# A nanobody against an adenine methyltransferase

The surface this nanobody covers on its target, an adenine methyltransferase, is mostly loop, with a short stretch of helix. It mixes hydrophobic side chains, exposed backbone and charges of both signs.

Target sequence: MSWSEDKLFSSKKQDWGTPWSFFNKINDEFNFVLDAAASAENHKCVLYLTRNALSLPWHKISRGEAVWLNPPYGREVGKWIEKSYWESTKGCTVVCLTFARTDTKWWHDWAMRAAEIRLVRGRIKFQKAPNSAPAPSCLLIFDEKRRTPRFSAMER

Starting nanobody: QVQLQESGGGLVQPGGSLRLSCAASGLIGRPNQMSWYRQAPGKERELVATTISAGNVDQYADSVKGRFTISRDNAKNTVSLQMNSLKPEDTAVYYCNLGEYDNKKQYEYWGQGTQVTVSS

Co-folded model of the target and the binder:
Amino acid sequence: MSWSEDKLFSSKKQDWGTPWSFFNKINDEFNFVLDAAASAENHKCVLYLTRNALSLPWHKISRGEAVWLNPPYGREVGKWIEKSYWESTKGCTVVCLTFARTDTKWWHDWAMRAAEIRLVRGRIKFQKAPNSAPAPSCLLIFDEKRRTPRFSAMER
Amino acid sequence: QVQLQESGGGLVQPGGSLRLSCAASGLIGRPNQMSWYRQAPGKERELVATTISAGNVDQYADSVKGRFTISRDNAKNTVSLQMNSLKPEDTAVYYCNLGEYDNKKQYEYWGQGTQVTVSS
């Protein structure tokens, strides 16, 4: 039996939406105001960004309130994690749902600066995806209160 | 109660211009995001343009960038869409949309729509 990188990290998966049941559990905790990587058809907040989000000031747009991020997966995910870190230094909490790719440079450069890394037990079934997630997921929780992560767990 | 009223739609020749306007009344909270959407017959509704006051951000669909300009008048709670160089593909019902955040809740409001027809 074989698998491929295309199934795990394909750009075709960029429009996969976070299930509402999963999002709502996190939202009960954080009260997100901004969905930083979304579309008109697939957003979790009334306030959302569709274009050029990496160049925009999330902390200003959210007026200091919490930011949700489910970034487009693929080779550019590291830029989104780096952006999350920098925005968190400017007065907002950023919670990023991403695959737990602990072997990558961006994990060690940026994800390890999160205040909390929350490991998701089980595989998430993303909206519009044909199957459950192809890899383990985690939440990266960036805030200004700490820059080295504690680890925790949650159910999908 | 919040009410959104669009105006400015109509029939125009290709290459022409129209200006849509949307007036909002009865707002509660802090309207940060004001948008225009459109829906052509047989197609899904799509985002045309958004203006976000926090951070002074405007967003446009690729199909209208450079031709359409969104603007808002905060004193009157009005959002406008200047549509230049109109094409038959721009024919649709255009909807005003407003997002508001108040007391940890997000509210979204829709107008009734105004028809834009671009035809010879």

Residues are numbered sequentially along each chain, not by an antibody scheme. Every structure and outcome here is computed, and only experiments could confirm them.

At the start, the binder's CDR1 and CDR2 loops lie against the target's L47, I61 and R63, its framework meets Y48, and CDR3 covers V33 and V46. Each mutant is made from the running best and compared with it.

## Y to R at position 101, K to G at position 104

In the binder's CDR3, Y101 rests on target V33, while K104 has no steady partner. Would the binder be predicted to bind better or worse after these mutations?

Better, and both are carried forward. R101 keeps V33 and adds a salt bridge to target E65, while G104 grazes target N31. The charge pair is a plausible reason, though the mutations are not tested separately.

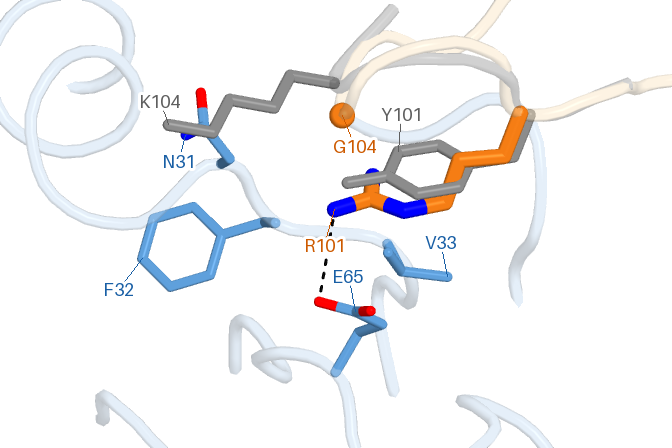
Y to R at position 101 and K to G at position 104 near target N31, V33 and E65, with old side chains gray, new ones orange and target residues blue. In every panel, a dashed line is a polar contact in that particular model; the discussion ignores those that don't recur across predictions.

## I to V at position 52, G to S at position 104

I52 in CDR2 lies against target L47 and I61, and G104 brushes N31. True or false: these mutations weaken predicted binding.

True, and by a lot. V52 hardly reaches I61, S104 still only brushes N31, and the pose shifts, costing binder N32 its hydrogen bond to target I61. Valine may be too short for this hydrophobic patch.

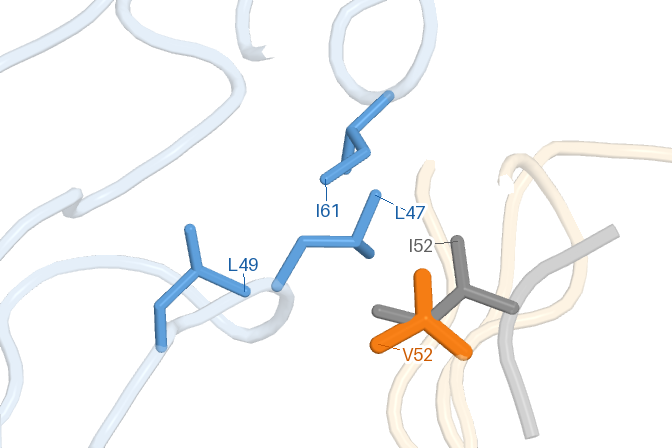
I to V at position 52, beside target L47, L49 and I61.

## N to I at position 32, D to Y at position 102

N32 in CDR1 hydrogen-bonds to the target's I61 backbone and leans on R63. D102 in CDR3 has no lasting contact. If the running best acquires these mutations, which way does modelled binding move?

Upward, most likely, so both stay. I32 settles on target V46, Y102 finds no partner, and the G104 backbone bonds to target N31. Hydrophobic packing may be worth more here than the old hydrogen bond.

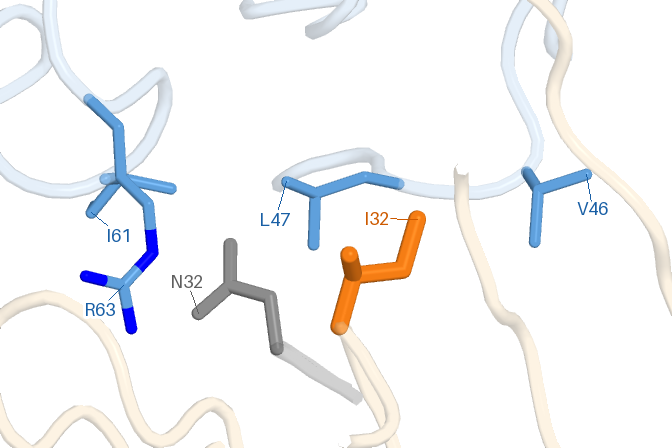
N to I at position 32, with target V46, L47, I61 and R63.

## R to I at position 101, G to L at position 104

R101 touches target V33 and pairs with E65, and the G104 backbone bonds to N31. Are these mutations positive, negative or null for predicted affinity?

Strongly negative. I101 keeps V33 but cannot form a salt bridge, and L104 loses N31. Packing alone probably cannot replace these polar links.

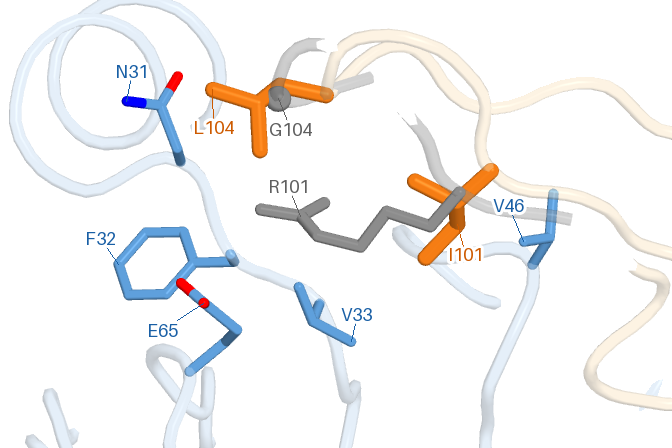
R to I at position 101 and G to L at position 104, near target N31, V33 and E65.

## Q to Y at position 33, Y to F at position 107

Q33 in CDR1 sits on target V46 and L47, and Y107 in CDR3 skims V46. Should we expect better or worse binding?

Much worse, apparently. No reliable placement emerges for this mutant. A ring at 33 may crowd the interface, but there are no contacts to check that against.

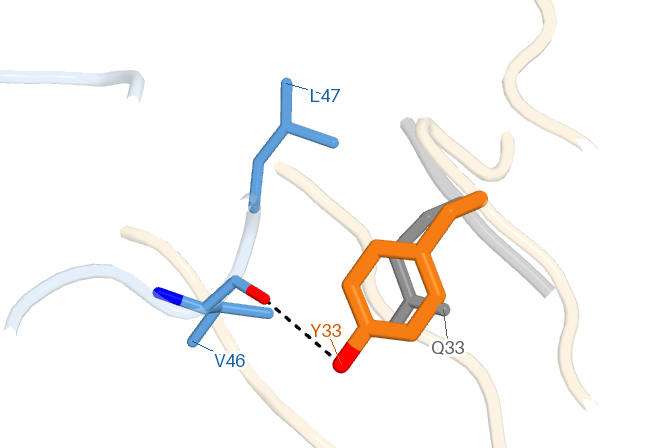
Q to Y at position 33, beside target V46 and L47.

## I to T at position 32, G to E at position 104

Binder I32 covers target V46, and G104 bonds to N31. True or false: this mutant is computed to be a weaker binder.

True, far weaker. T32 moves to target L47, E104 only grazes N31, and binder Q59 loses its hydrogen bonds to target Y48 and T50. Less hydrophobic cover and a less flexible CDR3 could both contribute.

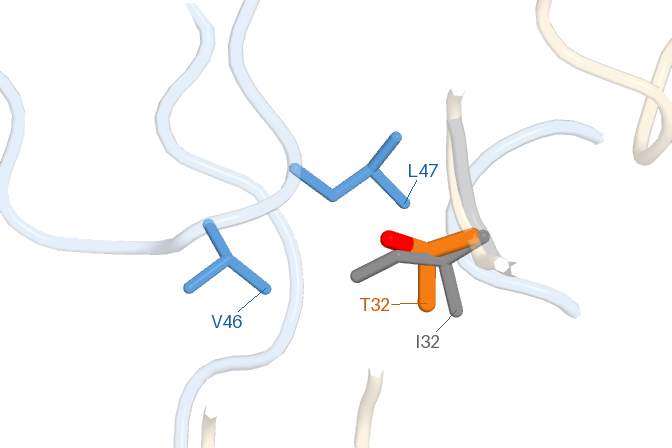
I to T at position 32 near target V46 and L47, with the old binder overlaid on the new pose.

## A to G at position 54, R to A at position 101

A54 in CDR2 nestles against target I61 and R63, while R101 reaches V33 and E65. With both mutations, where does predicted binding go?

Sharply downward. G54 makes only glancing contact and A101 has no steady partner. Both mutations remove atoms that meet the target, so either could be responsible.

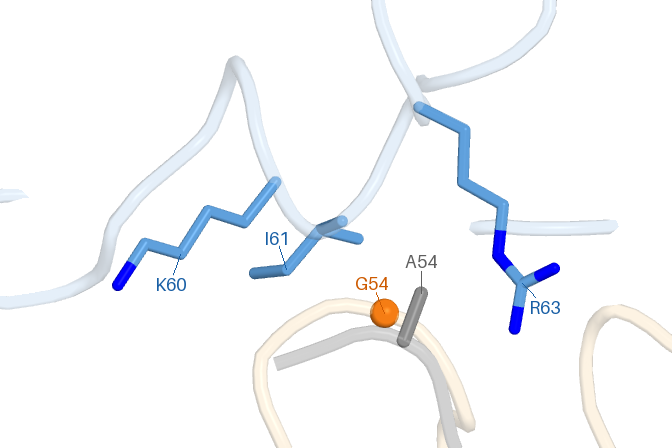
A to G at position 54, with target K60, I61 and R63.

## Q to V at position 33, E to W at position 108

Binder Q33 touches target V46 and L47, and E108 in CDR3 also touches V46. How would you rate the computed effect on affinity: positive, negative or null?

Negative, by a wide margin. Both new side chains keep the old partners, but binder Q106 loses its hold on target V33. The more hydrophobic pair may disturb CDR3, though the contacts hardly explain so large a drop.

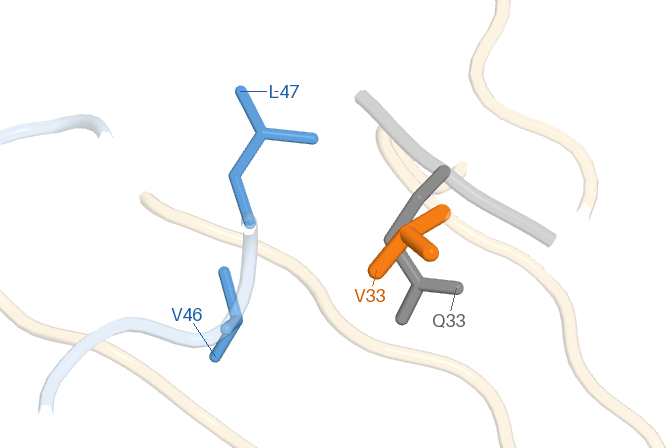
Q to V at position 33, beside target V46 and L47.

## R to Y at position 101, Q to N at position 106

R101 pairs with target E65. Q106 in CDR3 lies on target V33 and V46 and hydrogen-bonds to their backbone. Is the mutant predicted to bind better or worse?

Far worse, with no trustworthy pose. Tyrosine cannot supply the salt bridge, which may matter, but this pair cannot separate that from the shortening at 106.

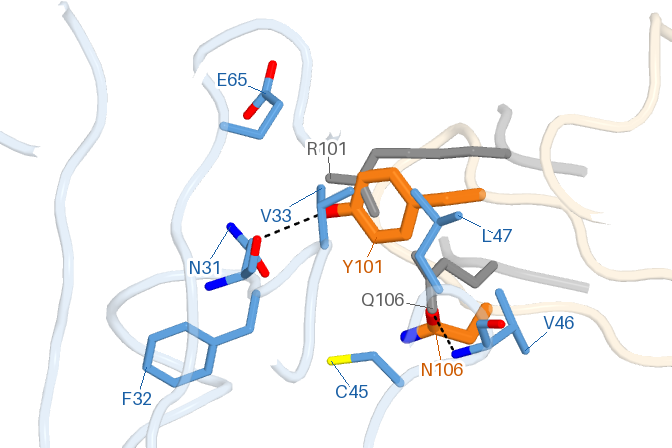
R to Y at position 101 and Q to N at position 106, near target V33, V46 and E65.

## P to I at position 31, Q to N at position 106

P31 in CDR1 has no steady contact, and Q106 holds target V33 and V46. True or false: these mutations lower modelled affinity.

False, it is predicted to rise, and this mutant becomes the running best. N106 bonds to the target's F32 backbone and still touches V46. I31 contacts nothing steadily, but binder R30 gains a salt bridge to E65 and I32 reaches L47, although G104 loses its bond to N31. Removing proline may let CDR1 settle differently. Since N106 is tolerated here, suspicion for the previous loss falls on Y101.

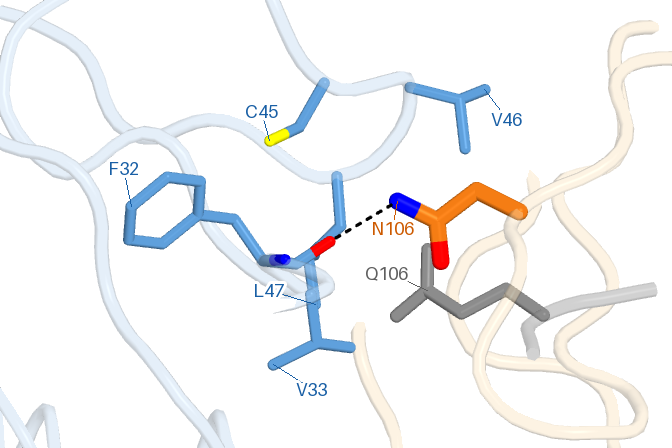
Q to N at position 106, with target F32, V33 and V46.

## S to A at position 53, G to F at position 99

S53 in CDR2 just brushes target R63, as G99 in CDR3 does V46. In which direction would these mutations send predicted binding?

Downward, most likely. A53 changes little, and F99 presses on V46. The pose shifts, binder I32 and Q33 lose V46, and framework Y37 loses its bond to target Y48. The ring seems to displace existing contacts.

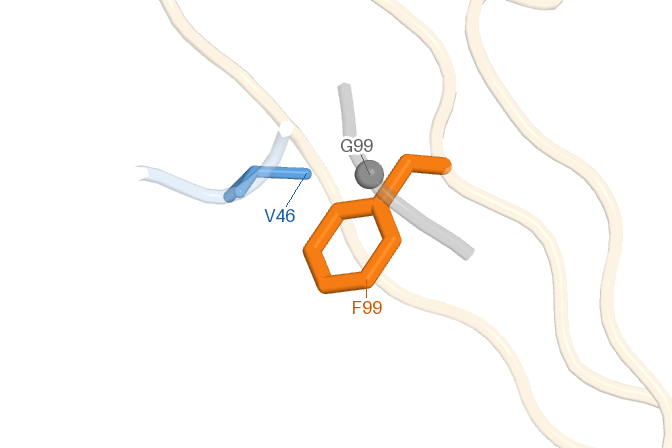
G to F at position 99, beside target V46.

## S to E at position 53, N to W at position 97

S53 is at the edge of target R63, and N97 in CDR3 is at the edge of V46. Is the expected effect on affinity positive, negative or null?

Heavily negative, and the binder finds no convincing pose. Glutamate might have paired with R63, and tryptophan may be too bulky beside V46, but neither idea can be checked.

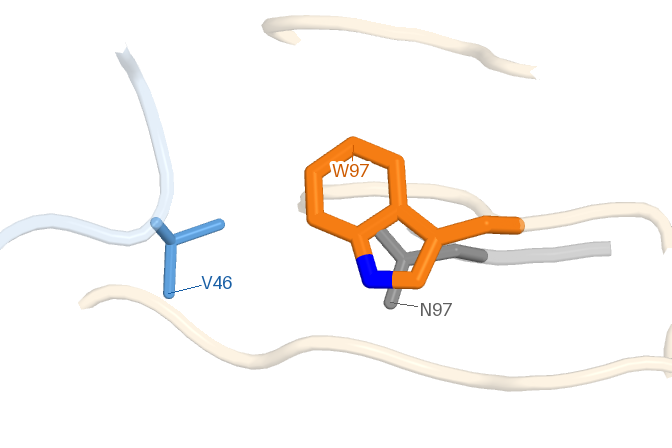
N to W at position 97, beside target V46.

## G to R at position 99, R to L at position 101

G99 skims target V46. R101 now bonds to the target's N31 and F32 backbone as well as meeting V33 and E65. Would modelled binding be better or worse?

Much worse, with no dependable pose. An arginine at 99 apparently cannot stand in for the one at 101, and may itself crowd V46.

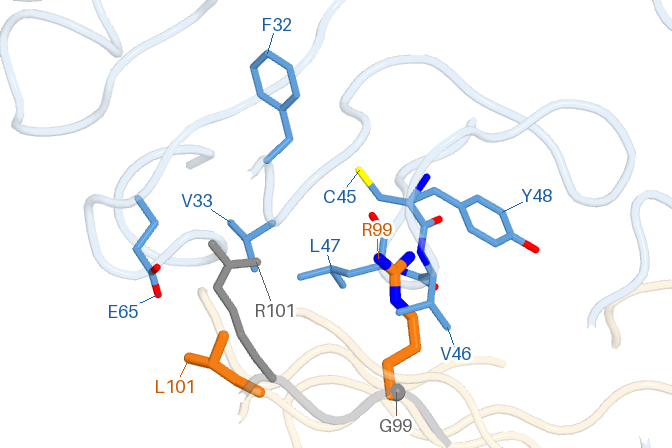
G to R at position 99 and R to L at position 101 near target V33, V46 and E65, with the mutant overlaid on the earlier pose.

## R to K at position 30, I to K at position 32

R30 in CDR1 lies against target R63 and pairs with E65, while I32 covers V33, V46 and L47. True or false: the predicted result is a weaker binder.

True, considerably weaker. K30 lacks the salt bridge, both lysines sit near the positive R63, and the pose shifts. Repulsion without a compensating charge pair is a likely cause.

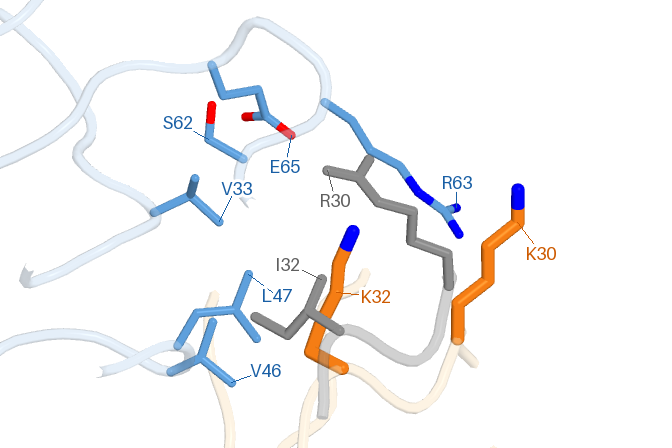
R to K at position 30 and I to K at position 32, near target V46, L47, R63 and E65.

## R to Q at position 101, G to P at position 104

R101 links the target's N31, F32, V33 and E65, and G104 grazes N31. Which way would computed binding move?

Steeply downward. Q101 scarcely reaches V33 and P104 has no steady contact. Binder R30 also loses E65, and N106 loses its bond to F32. A neutral amide may be a poor substitute for arginine, and proline may distort the loop.

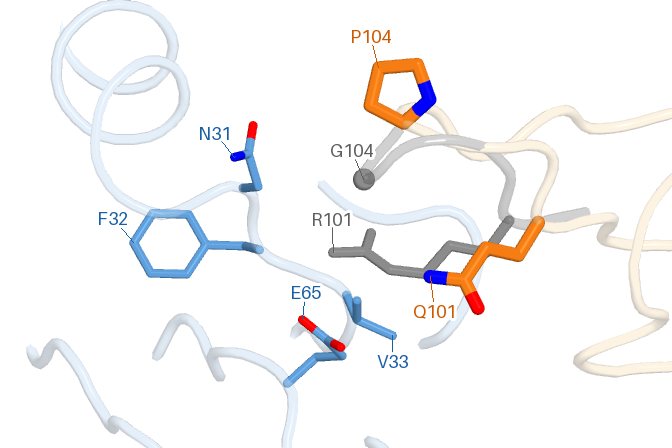
R to Q at position 101 and G to P at position 104, near target N31, V33 and E65.

## R to V at position 101, E to Q at position 108

R101 pairs with target E65, and E108 rests on V46. Would you call these mutations positive, negative or null for predicted affinity?

Very negative, and no credible pose is found. Every replacement of R101 has fared badly, which suggests the arginine matters, although each comes with another mutation.

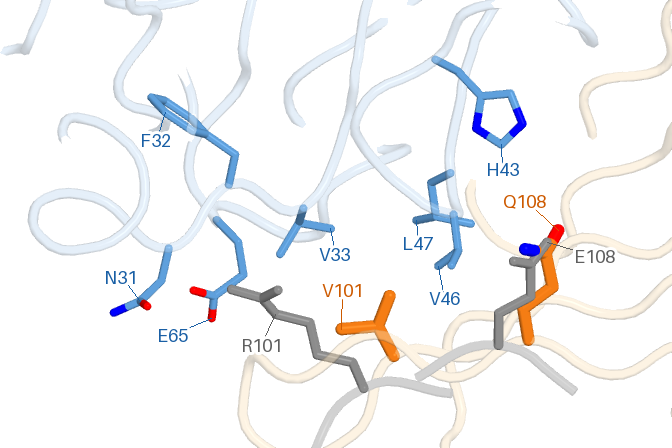
R to V at position 101 and E to Q at position 108, near target V33, V46 and E65.

## A to I at position 54, N to M at position 106

A54 fits against target I61 and R63, and N106 bonds to the F32 backbone. Is binding expected to get better or worse?

Far worse, apparently, and the binder's placement is uncertain. Methionine lacks the amide for that hydrogen bond, and isoleucine may overfill the space at 54.

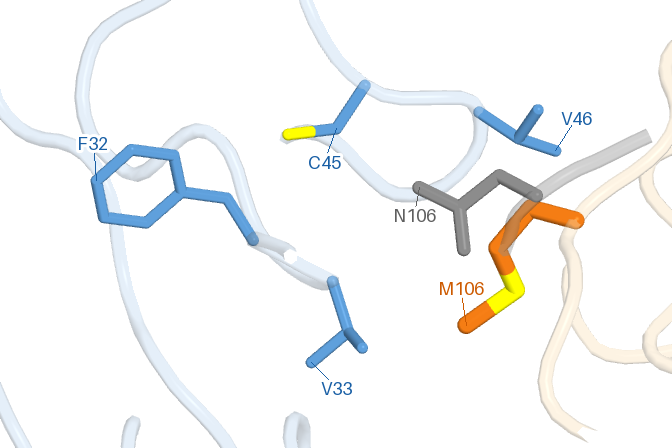
N to M at position 106, with target F32, V33 and V46.

## I to M at position 52, G to S at position 104

I52 lies on target L47, and G104 brushes N31. True or false: these mutations reduce predicted affinity.

False, it barely shifts, and the running best stands. M52 reaches target L47, L49 and I61, and S104 touches N31, without a net gain. Serine's tolerance here suggests that valine at 52 drove the earlier loss.

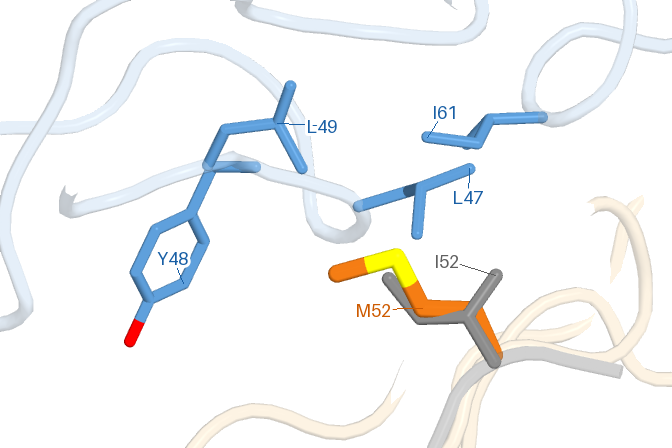
I to M at position 52, with target L47, L49 and I61.

## What this target wants

The overall best carries I31, I32, R101, Y102, G104 and N106. It is predicted to bind far better than the start, with a confidently modelled interface.

Final nanobody: QVQLQESGGGLVQPGGSLRLSCAASGLIGRIIQMSWYRQAPGKERELVATTISAGNVDQYADSVKGRFTISRDNAKNTVSLQMNSLKPEDTAVYYCNLGERYNGKNYEYWGQGTQVTVSS

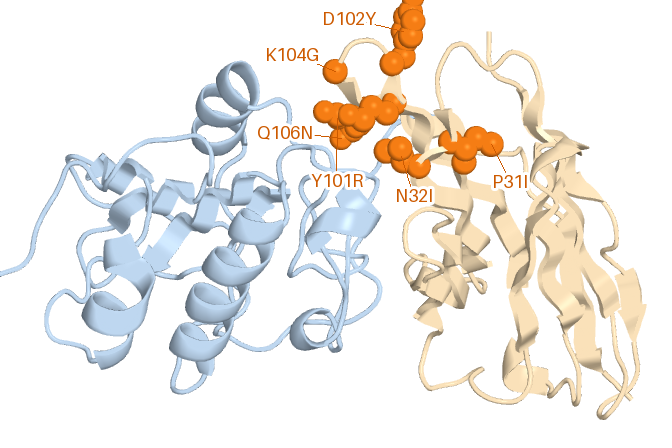
The final complex, with the target pale blue, the binder pale orange and side chains that differ from the start as orange spheres.

The predictions favor hydrophobic cover for the target's V33, V46 and L47, supplied by isoleucine at binder position 32 and isoleucine or methionine at 52. They favor arginines at 101 and 30 to pair with target E65, and an amide at 106 for the exposed backbone. Small residues appear to suit 104 (glycine or serine) and 54 (alanine). Binder Q33 and E108 add packing on target V46, while Y37 and Q59, never mutated, hydrogen-bond around target Y48 and T50.

The predictions argue against replacing R101, shortening 52, putting polar or positive side chains at 32, and adding bulk beside target V46. Because the mutations come in pairs, these preferences remain inferences.